Side-chain changes in a minibinder against a YwqK family antitoxin

The target was a toxin-antitoxin system YwqK family antitoxin from Moritella viscosa.

Target sequence: MNNCFILLALLLFSCANQPLSSLSIKEIPAENVTEDKGLIFEKGSQIPFTGSLIKYHSNGNLRFKVAFIDGKQNGPYLRYYDTGTLKLKTNYKNGKEDGLHQFYRRGKLWHQKYFKNGKLHGVTNKYWPNGQLRESTCYIKGKMHDISGCNNL

Starting binder sequence: MIEELLEKLSEAYDNDDEEVEMLFDELEYTYRQGELTKETAKDIVEDFFSESDDEDMKAKYYSVFFKIIEDFFDN

Structure prediction before any mutation:
Amino acid sequence: MNNCFILLALLLFSCANQPLSSLSIKEIPAENVTEDKGLIFEKGSQIPFTGSLIKYHSNGNLRFKVAFIDGKQNGPYLRYYDTGTLKLKTNYKNGKEDGLHQFYRRGKLWHQKYFKNGKLHGVTNKYWPNGQLRESTCYIKGKMHDISGCNNL
Amino acid sequence: MIEELLEKLSEAYDNDDEEVEMLFDELEYTYRQGELTKETAKDIVEDFFSESDDEDMKAKYYSVFFKIIEDFFDN
């Protein structure tokens, strides 16, 4: 584990390229939490949870992993088919879906959406099973618009 | 033809989720390629349910979907 925080945050190229994924991330079972006033805590803790909640399919393969910062959903939310392949990758900010949302089947991108503050906001693409683009739709604050409405987003 | 099948499946599945939309899209795609038969439709639906770990959803809808498909292709 390279520890770039101690010595060289901005002065060495290798530290500048170190991904945040090299940091230790606490993962606990999704059932091991409590909720108080909209914040998530690990059972027995008074500190709002930072880390990931995990859950498994009945066959033992990973079912989902959801990131939290200071008790609120923040960062990636990953769901998997029971075969182990990626089903959903989306992102949250401050408890609301925000950013890129990608839904897969059999390893292929099926839907791609963008969210802002919990609402569709950007271009939504749908694909045929062969990977070809089927349609594109513009959403702004959750409402459908002509595709040109998304040119300046 | 394909619209009638999809309407019956949609009416039987009293939920709105992205997974079921994928199932319906795959059935439609297979139909438009000239490849949708009773057997291929059943295979597509079987794959959909086999990929799910939601036993409550399976218990509610598995048999209904297969019956709708069989009825559609048998008459």

All structures were computed rather than measured, as was every verdict on whether a change strengthened, weakened or preserved binding.

The first step was E18D, in the binder's second helix, and its predicted effect on affinity was detrimental. In the starting design, E18 hydrogen-bonded to the target's H101 and H111, lay against F103 and formed a salt bridge with K113. With aspartate, the complex could not be modelled reliably. The charge was unchanged, so the shorter side chain probably could not reach the same partners. The starting design remained the baseline, the best design so far and the parent of the next variant.

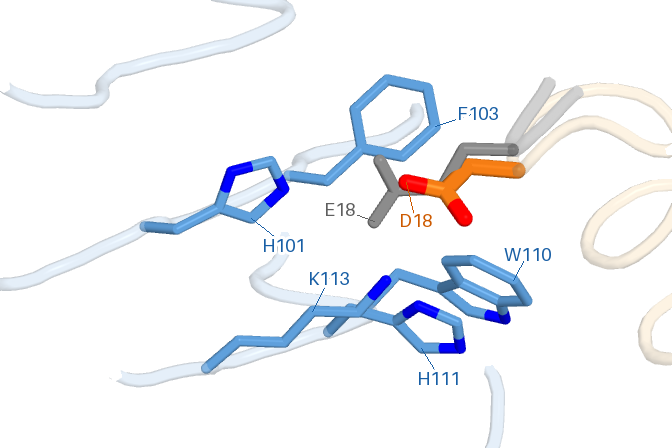
E18D beside the target's H101, F103, H111 and K113, with the old side chain in gray, the new one in orange and target residues in blue. These views use one predicted model apiece and draw its polar contacts as dashes; the discussion ignores those that don't recur across predictions.

The M22R mutant was expected to bind the target far less avidly than the baseline. M22, also in the second helix, rested on the target's F103, R105 and W110, whereas the arginine variant found no dependable binding position. A positive charge was probably ill suited to a largely aromatic patch that already had an arginine at its edge. Methionine was retained.

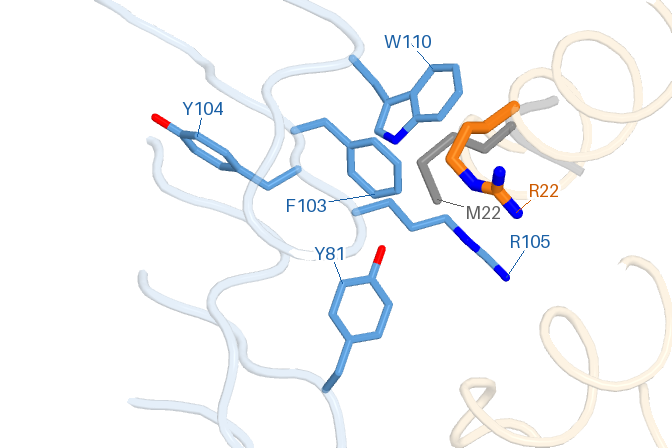
M22R with the target's F103, R105 and W110.

The M22I variant was predicted to gain a great deal of affinity. Isoleucine preserved methionine's contacts with the target's F103, R105 and W110 and added H111. Along the same helix, the binder's E18 now packed against the target's H111, E26 against W110 and E28 against W128, although D25 lost its salt bridge to K126. A compact, branched hydrocarbon may have let the helix sit more snugly on these rings. This variant became the baseline.

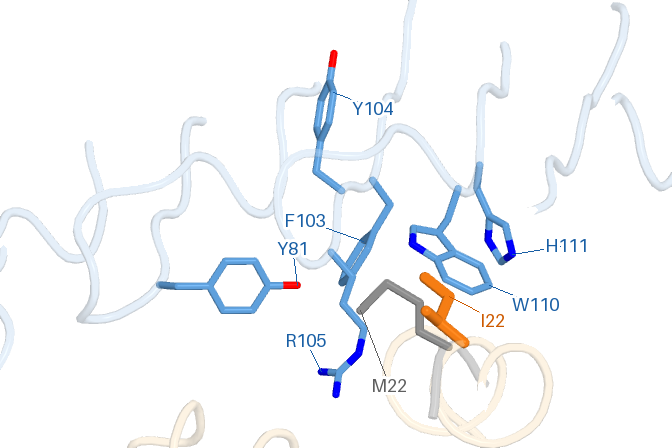
M22I among the target's F103, R105, W110 and H111.

The next step combined E51W and D53N, in the loop after the binder's third helix, and the computed effect on affinity was severely detrimental. E51 had touched the target's Y81 and paired with R105. D53 had hydrogen-bonded to H57 and paired with R63, though it also lay near the like charge of D82. The variant gave no trustworthy complex. Losing acidic partners for the target's arginines was a plausible cause, as was the bulk of tryptophan, but the changes could not be judged separately. Neither was kept.

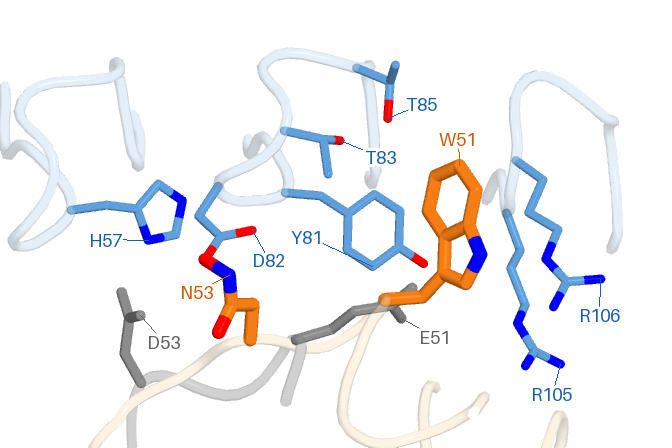
E51W and D53N near the target's H57, Y81, D82 and R105.

The Y29N mutant was expected to bind much more weakly than the baseline. Y29, in the second helix, lay against the target's W128, P129 and N130, and with asparagine the binder's placement became uncertain. Tryptophan and proline both offer good surfaces for an aromatic ring, which a small polar amide probably could not cover. Tyrosine stayed.

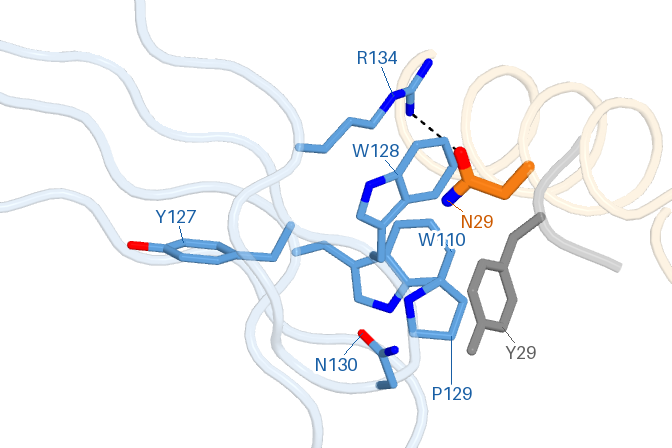
Y29N facing the target's W128, P129 and N130.

The E18T variant lost much of its predicted affinity and was set aside. Threonine still touched the target's F103, but glutamate's hydrogen bonds to H101 and H111 and its salt bridge to K113 were gone. Farther along the helix, the binder's Y29 lost contact with the target's N130. Touching the phenylalanine was apparently no substitute for the polar network.

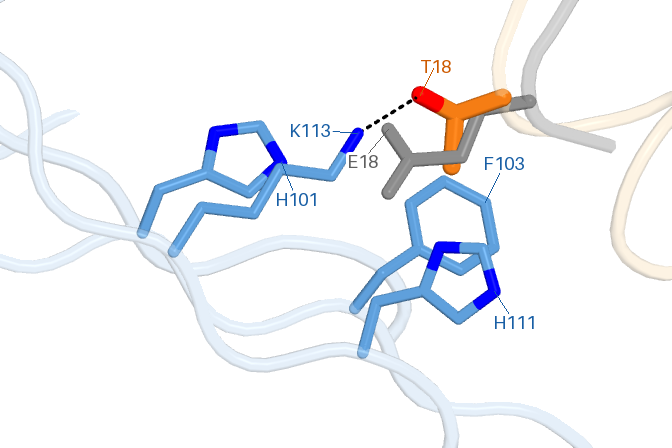
E18T with the target's H101, F103, H111 and K113.

E26R and E51Q were then made together, with a strongly detrimental effect on predicted affinity. E26, in the second helix, had formed salt bridges with the target's R105 and R106 and touched W110, while E51 had also paired with R105. No convincing complex emerged. Reversing one charge and removing another probably turned attraction to these arginines into repulsion, although each change's share was unknown. Both were dropped.

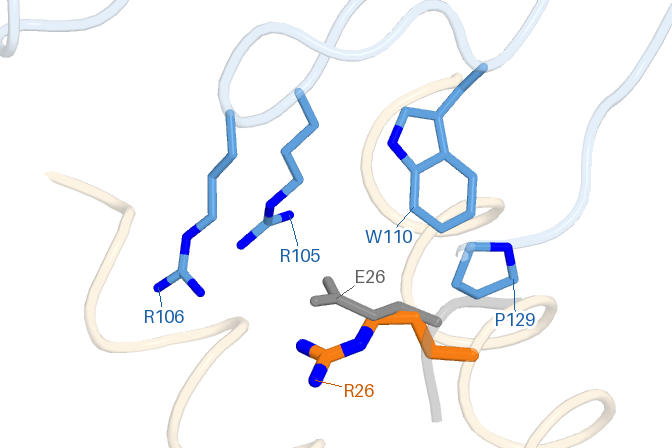
E26R near the target's R105, R106 and W110.

The Y29S mutant was expected to bind far less tightly than the baseline. Tyrosine's packing against the target's W128, P129 and N130 gave way to a complex that could not be modelled with confidence. Serine offered a hydroxyl without the ring, so this result, like that for asparagine, suggested that the broad surface was what mattered. The baseline stood.

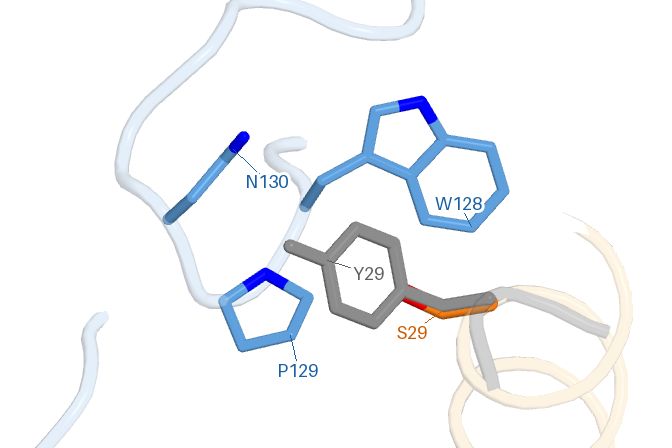
Y29S laid onto the earlier design's pose, with the target's W128, P129 and N130.

The E19K variant was predicted to suffer a large loss of affinity. E19, in the second helix, touched the target's F103 and formed a salt bridge with K87; the lysine variant had no reliable binding mode. Facing one lysine with another was probably repulsive, and the change was discarded.

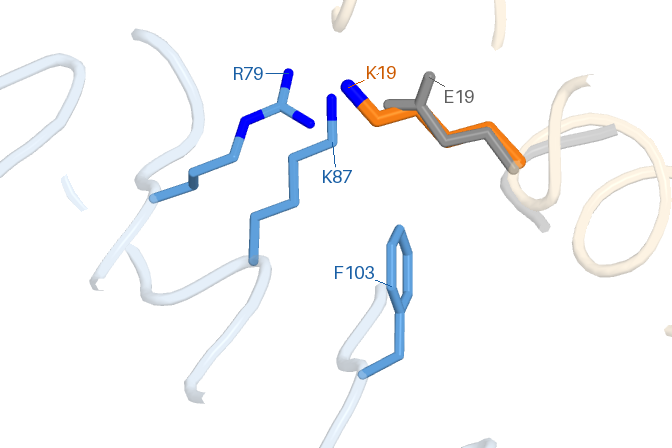
E19K laid onto the earlier design's pose, beside the target's R79, K87 and F103.

The following step paired E19L with D25T, both in the second helix, and the predicted effect on affinity was beneficial. Leucine gave up the salt bridge to the target's K87 but packed against Y81 and R105 as well as F103. D25 had touched W110 and paired with R134, whereas threonine nestled against W110, W128 and R134 and hydrogen-bonded to that arginine. The binder's E21 gained a salt bridge to R134, while E26 lost its bridges to R105 and R106.

Less polar side chains may have suited these aromatic surroundings, though neither change could be credited alone. The result did suggest that lysine at position 19 had introduced a problem beyond the missing salt bridge. Both changes entered the baseline.

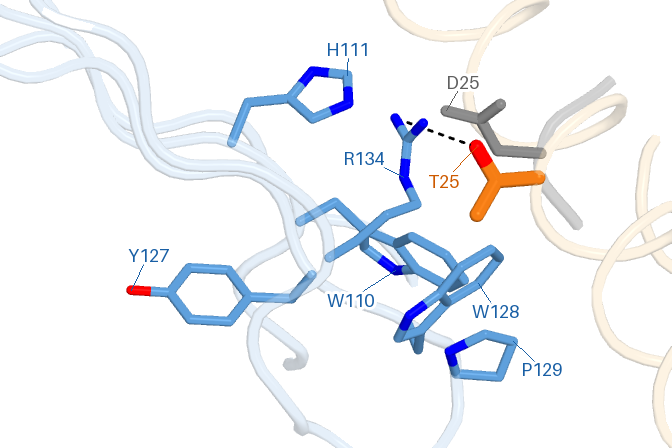
D25T among the target's W110, W128 and R134.

The F48M mutant, altered in the third helix, was expected to bind about as well as the baseline. F48 had hydrogen-bonded to the target's R105 through its backbone, while methionine only grazed that residue. The binder's E51 gained a salt bridge to the target's R106, but L19 slipped off Y81 and R105, and Y29 lost a hydrogen bond to N130. These shifts were either minor or offsetting, and phenylalanine was retained.

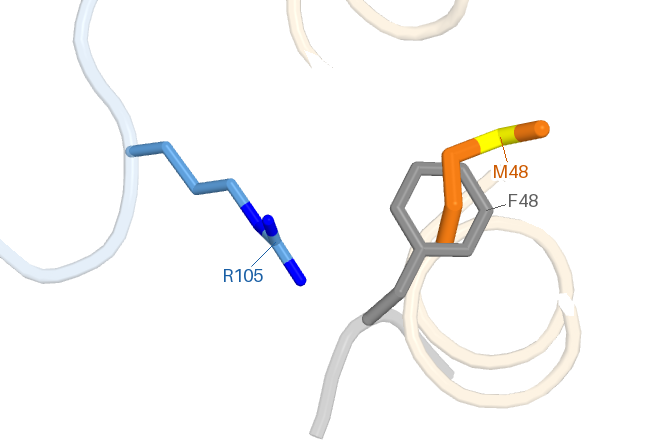
F48M next to the target's R105.

The E55Q variant essentially kept its predicted affinity. E55, in the fourth helix, only brushed the target's H57 and S58, and glutamine only brushed S58. The binder's D47 and E51 picked up interactions with the target's R106, without evident benefit. Charge seemed to matter little at this peripheral position, and the baseline was unchanged.

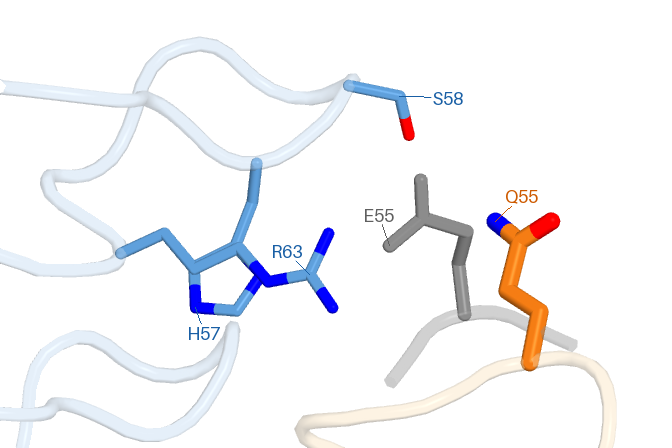
E55Q near the target's H57 and S58.

E28D and E51K came next, and their joint effect on computed affinity was detrimental. At position 28, in the second helix, aspartate touched the target's W128 as glutamate had. E51, however, had packed against Y81 and T83 and hydrogen-bonded to T83, whereas lysine made only glancing contact with D82. The binder's S52 also lost a backbone hydrogen bond to the target's D82. The contacts pointed toward the loop as the source of the loss, without ruling out E28D. Neither change was carried forward.

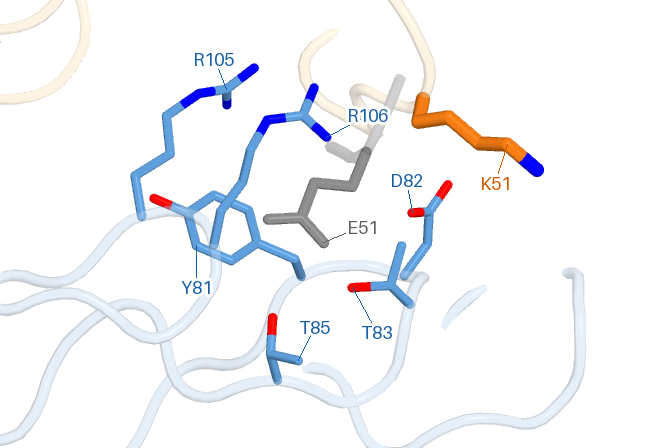
E51K with the target's Y81, D82, T83, R105 and R106.

The mutant carrying E18Y and R32L, both in the second helix, was expected to bind much less avidly than the baseline. Tyrosine lay against the target's F103 and H111 but lacked glutamate's hydrogen bonds and its salt bridge to K113. Leucine touched W128, as R32 had. New salt bridges from the binder's E26, E28 and D53 did not make up the deficit. The earlier results made position 18 the likelier cause, although the pair was not separated. Both changes were left behind.

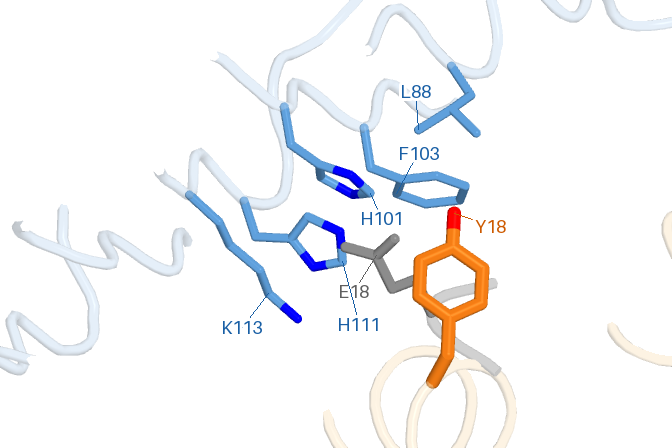
E18Y among the target's H101, F103, H111 and K113.

The variant with E51Q and S52K was predicted to lose affinity heavily and was not kept. These loop residues had held adjacent parts of the target, E51 through Y81 and T83, and S52 through backbone hydrogen bonding with D82. No credible complex was obtained after the changes. Making the loop more positive near the target's basic residues may have been responsible, but either change could have contributed.

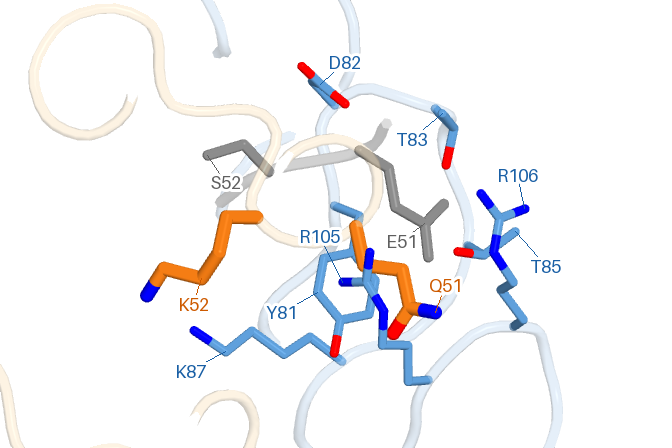
E51Q and S52K laid onto the earlier design's pose, near the target's Y81, D82, T83, K87 and R105.

For E18L, the predicted effect on affinity was sharply detrimental. Leucine could supply none of glutamate's polar bonds to the target's H101, H111 and K113, and the binder's position was left unresolved. Together with the aspartate, threonine and tyrosine variants, this suggested that the site needed both a carboxylate and enough length to deliver it. Glutamate stayed.

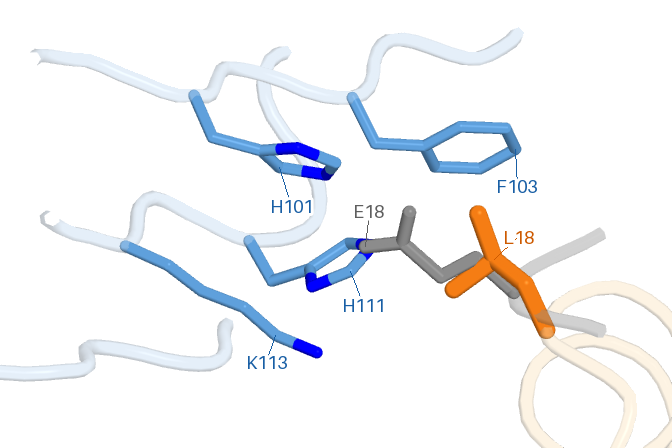
E18L with the target's H101, F103, H111 and K113.

The D17Y mutant was expected to bind more avidly than the baseline. Neither residue, in the loop before the second helix, made lasting contact with the target. Elsewhere, the binder's D47 gained a salt bridge to the target's R105, F48 packed against R105 and D53 against H57, while E18 lost packing with H101 and L19 with Y81 and R105. These contacts did not clearly explain the gain, which may have been indirect. The change was adopted.

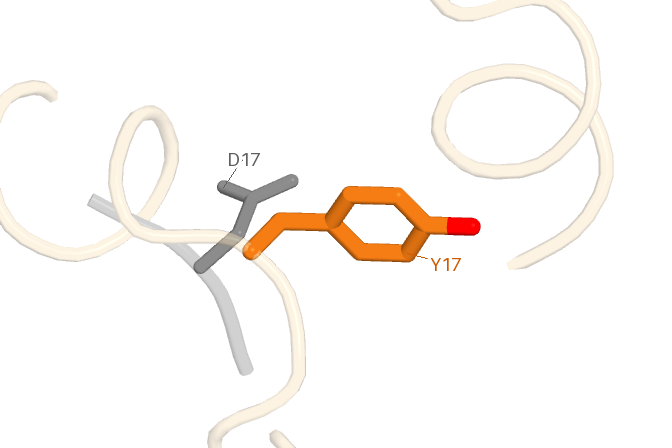
D17Y, with no target residue close enough to be drawn.

That variant was the best design overall. It carried D17Y, E19L, M22I and D25T, gave a confidently modelled interface and was predicted to bind far better than the starting design.

Final binder sequence: MIEELLEKLSEAYDNDYELVEILFTELEYTYRQGELTKETAKDIVEDFFSESDDEDMKAKYYSVFFKIIEDFFDN

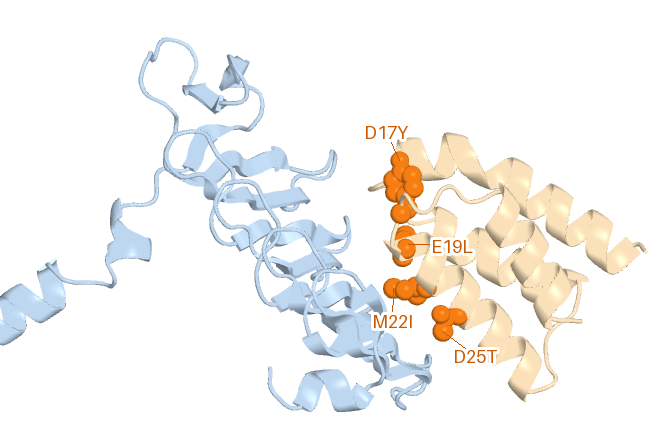
The final complex, with the target in pale blue, the binder in pale orange and the side chains that differ from the start as orange spheres.

For this target, the predictions favored a binder whose second helix carried the core of the interface. Position 18 called for glutamate, to reach the target's H101, H111 and K113. Position 22 preferred isoleucine against F103, W110 and H111, and position 29 a broad side chain such as tyrosine against W128, P129 and N130. Leucine at 19 and threonine at 25 were favored as a pair on the same aromatic surface, and tyrosine at 17 helped without steadily touching it.

Around this core, the models favored acidic residues facing the target's arginines and lysines, including the binder's D47 and E51 opposite R105 and R106, although the evidence for E51 came only from combined changes. Positions 48 and 55 tolerated the replacements tried. The choices to avoid, by these predictions, were a shorter or uncharged residue at 18, a positive charge at 19 or 22, a small polar residue at 29, and combinations that removed or reversed the negative charge at 26 or in the loop from 51 to 53.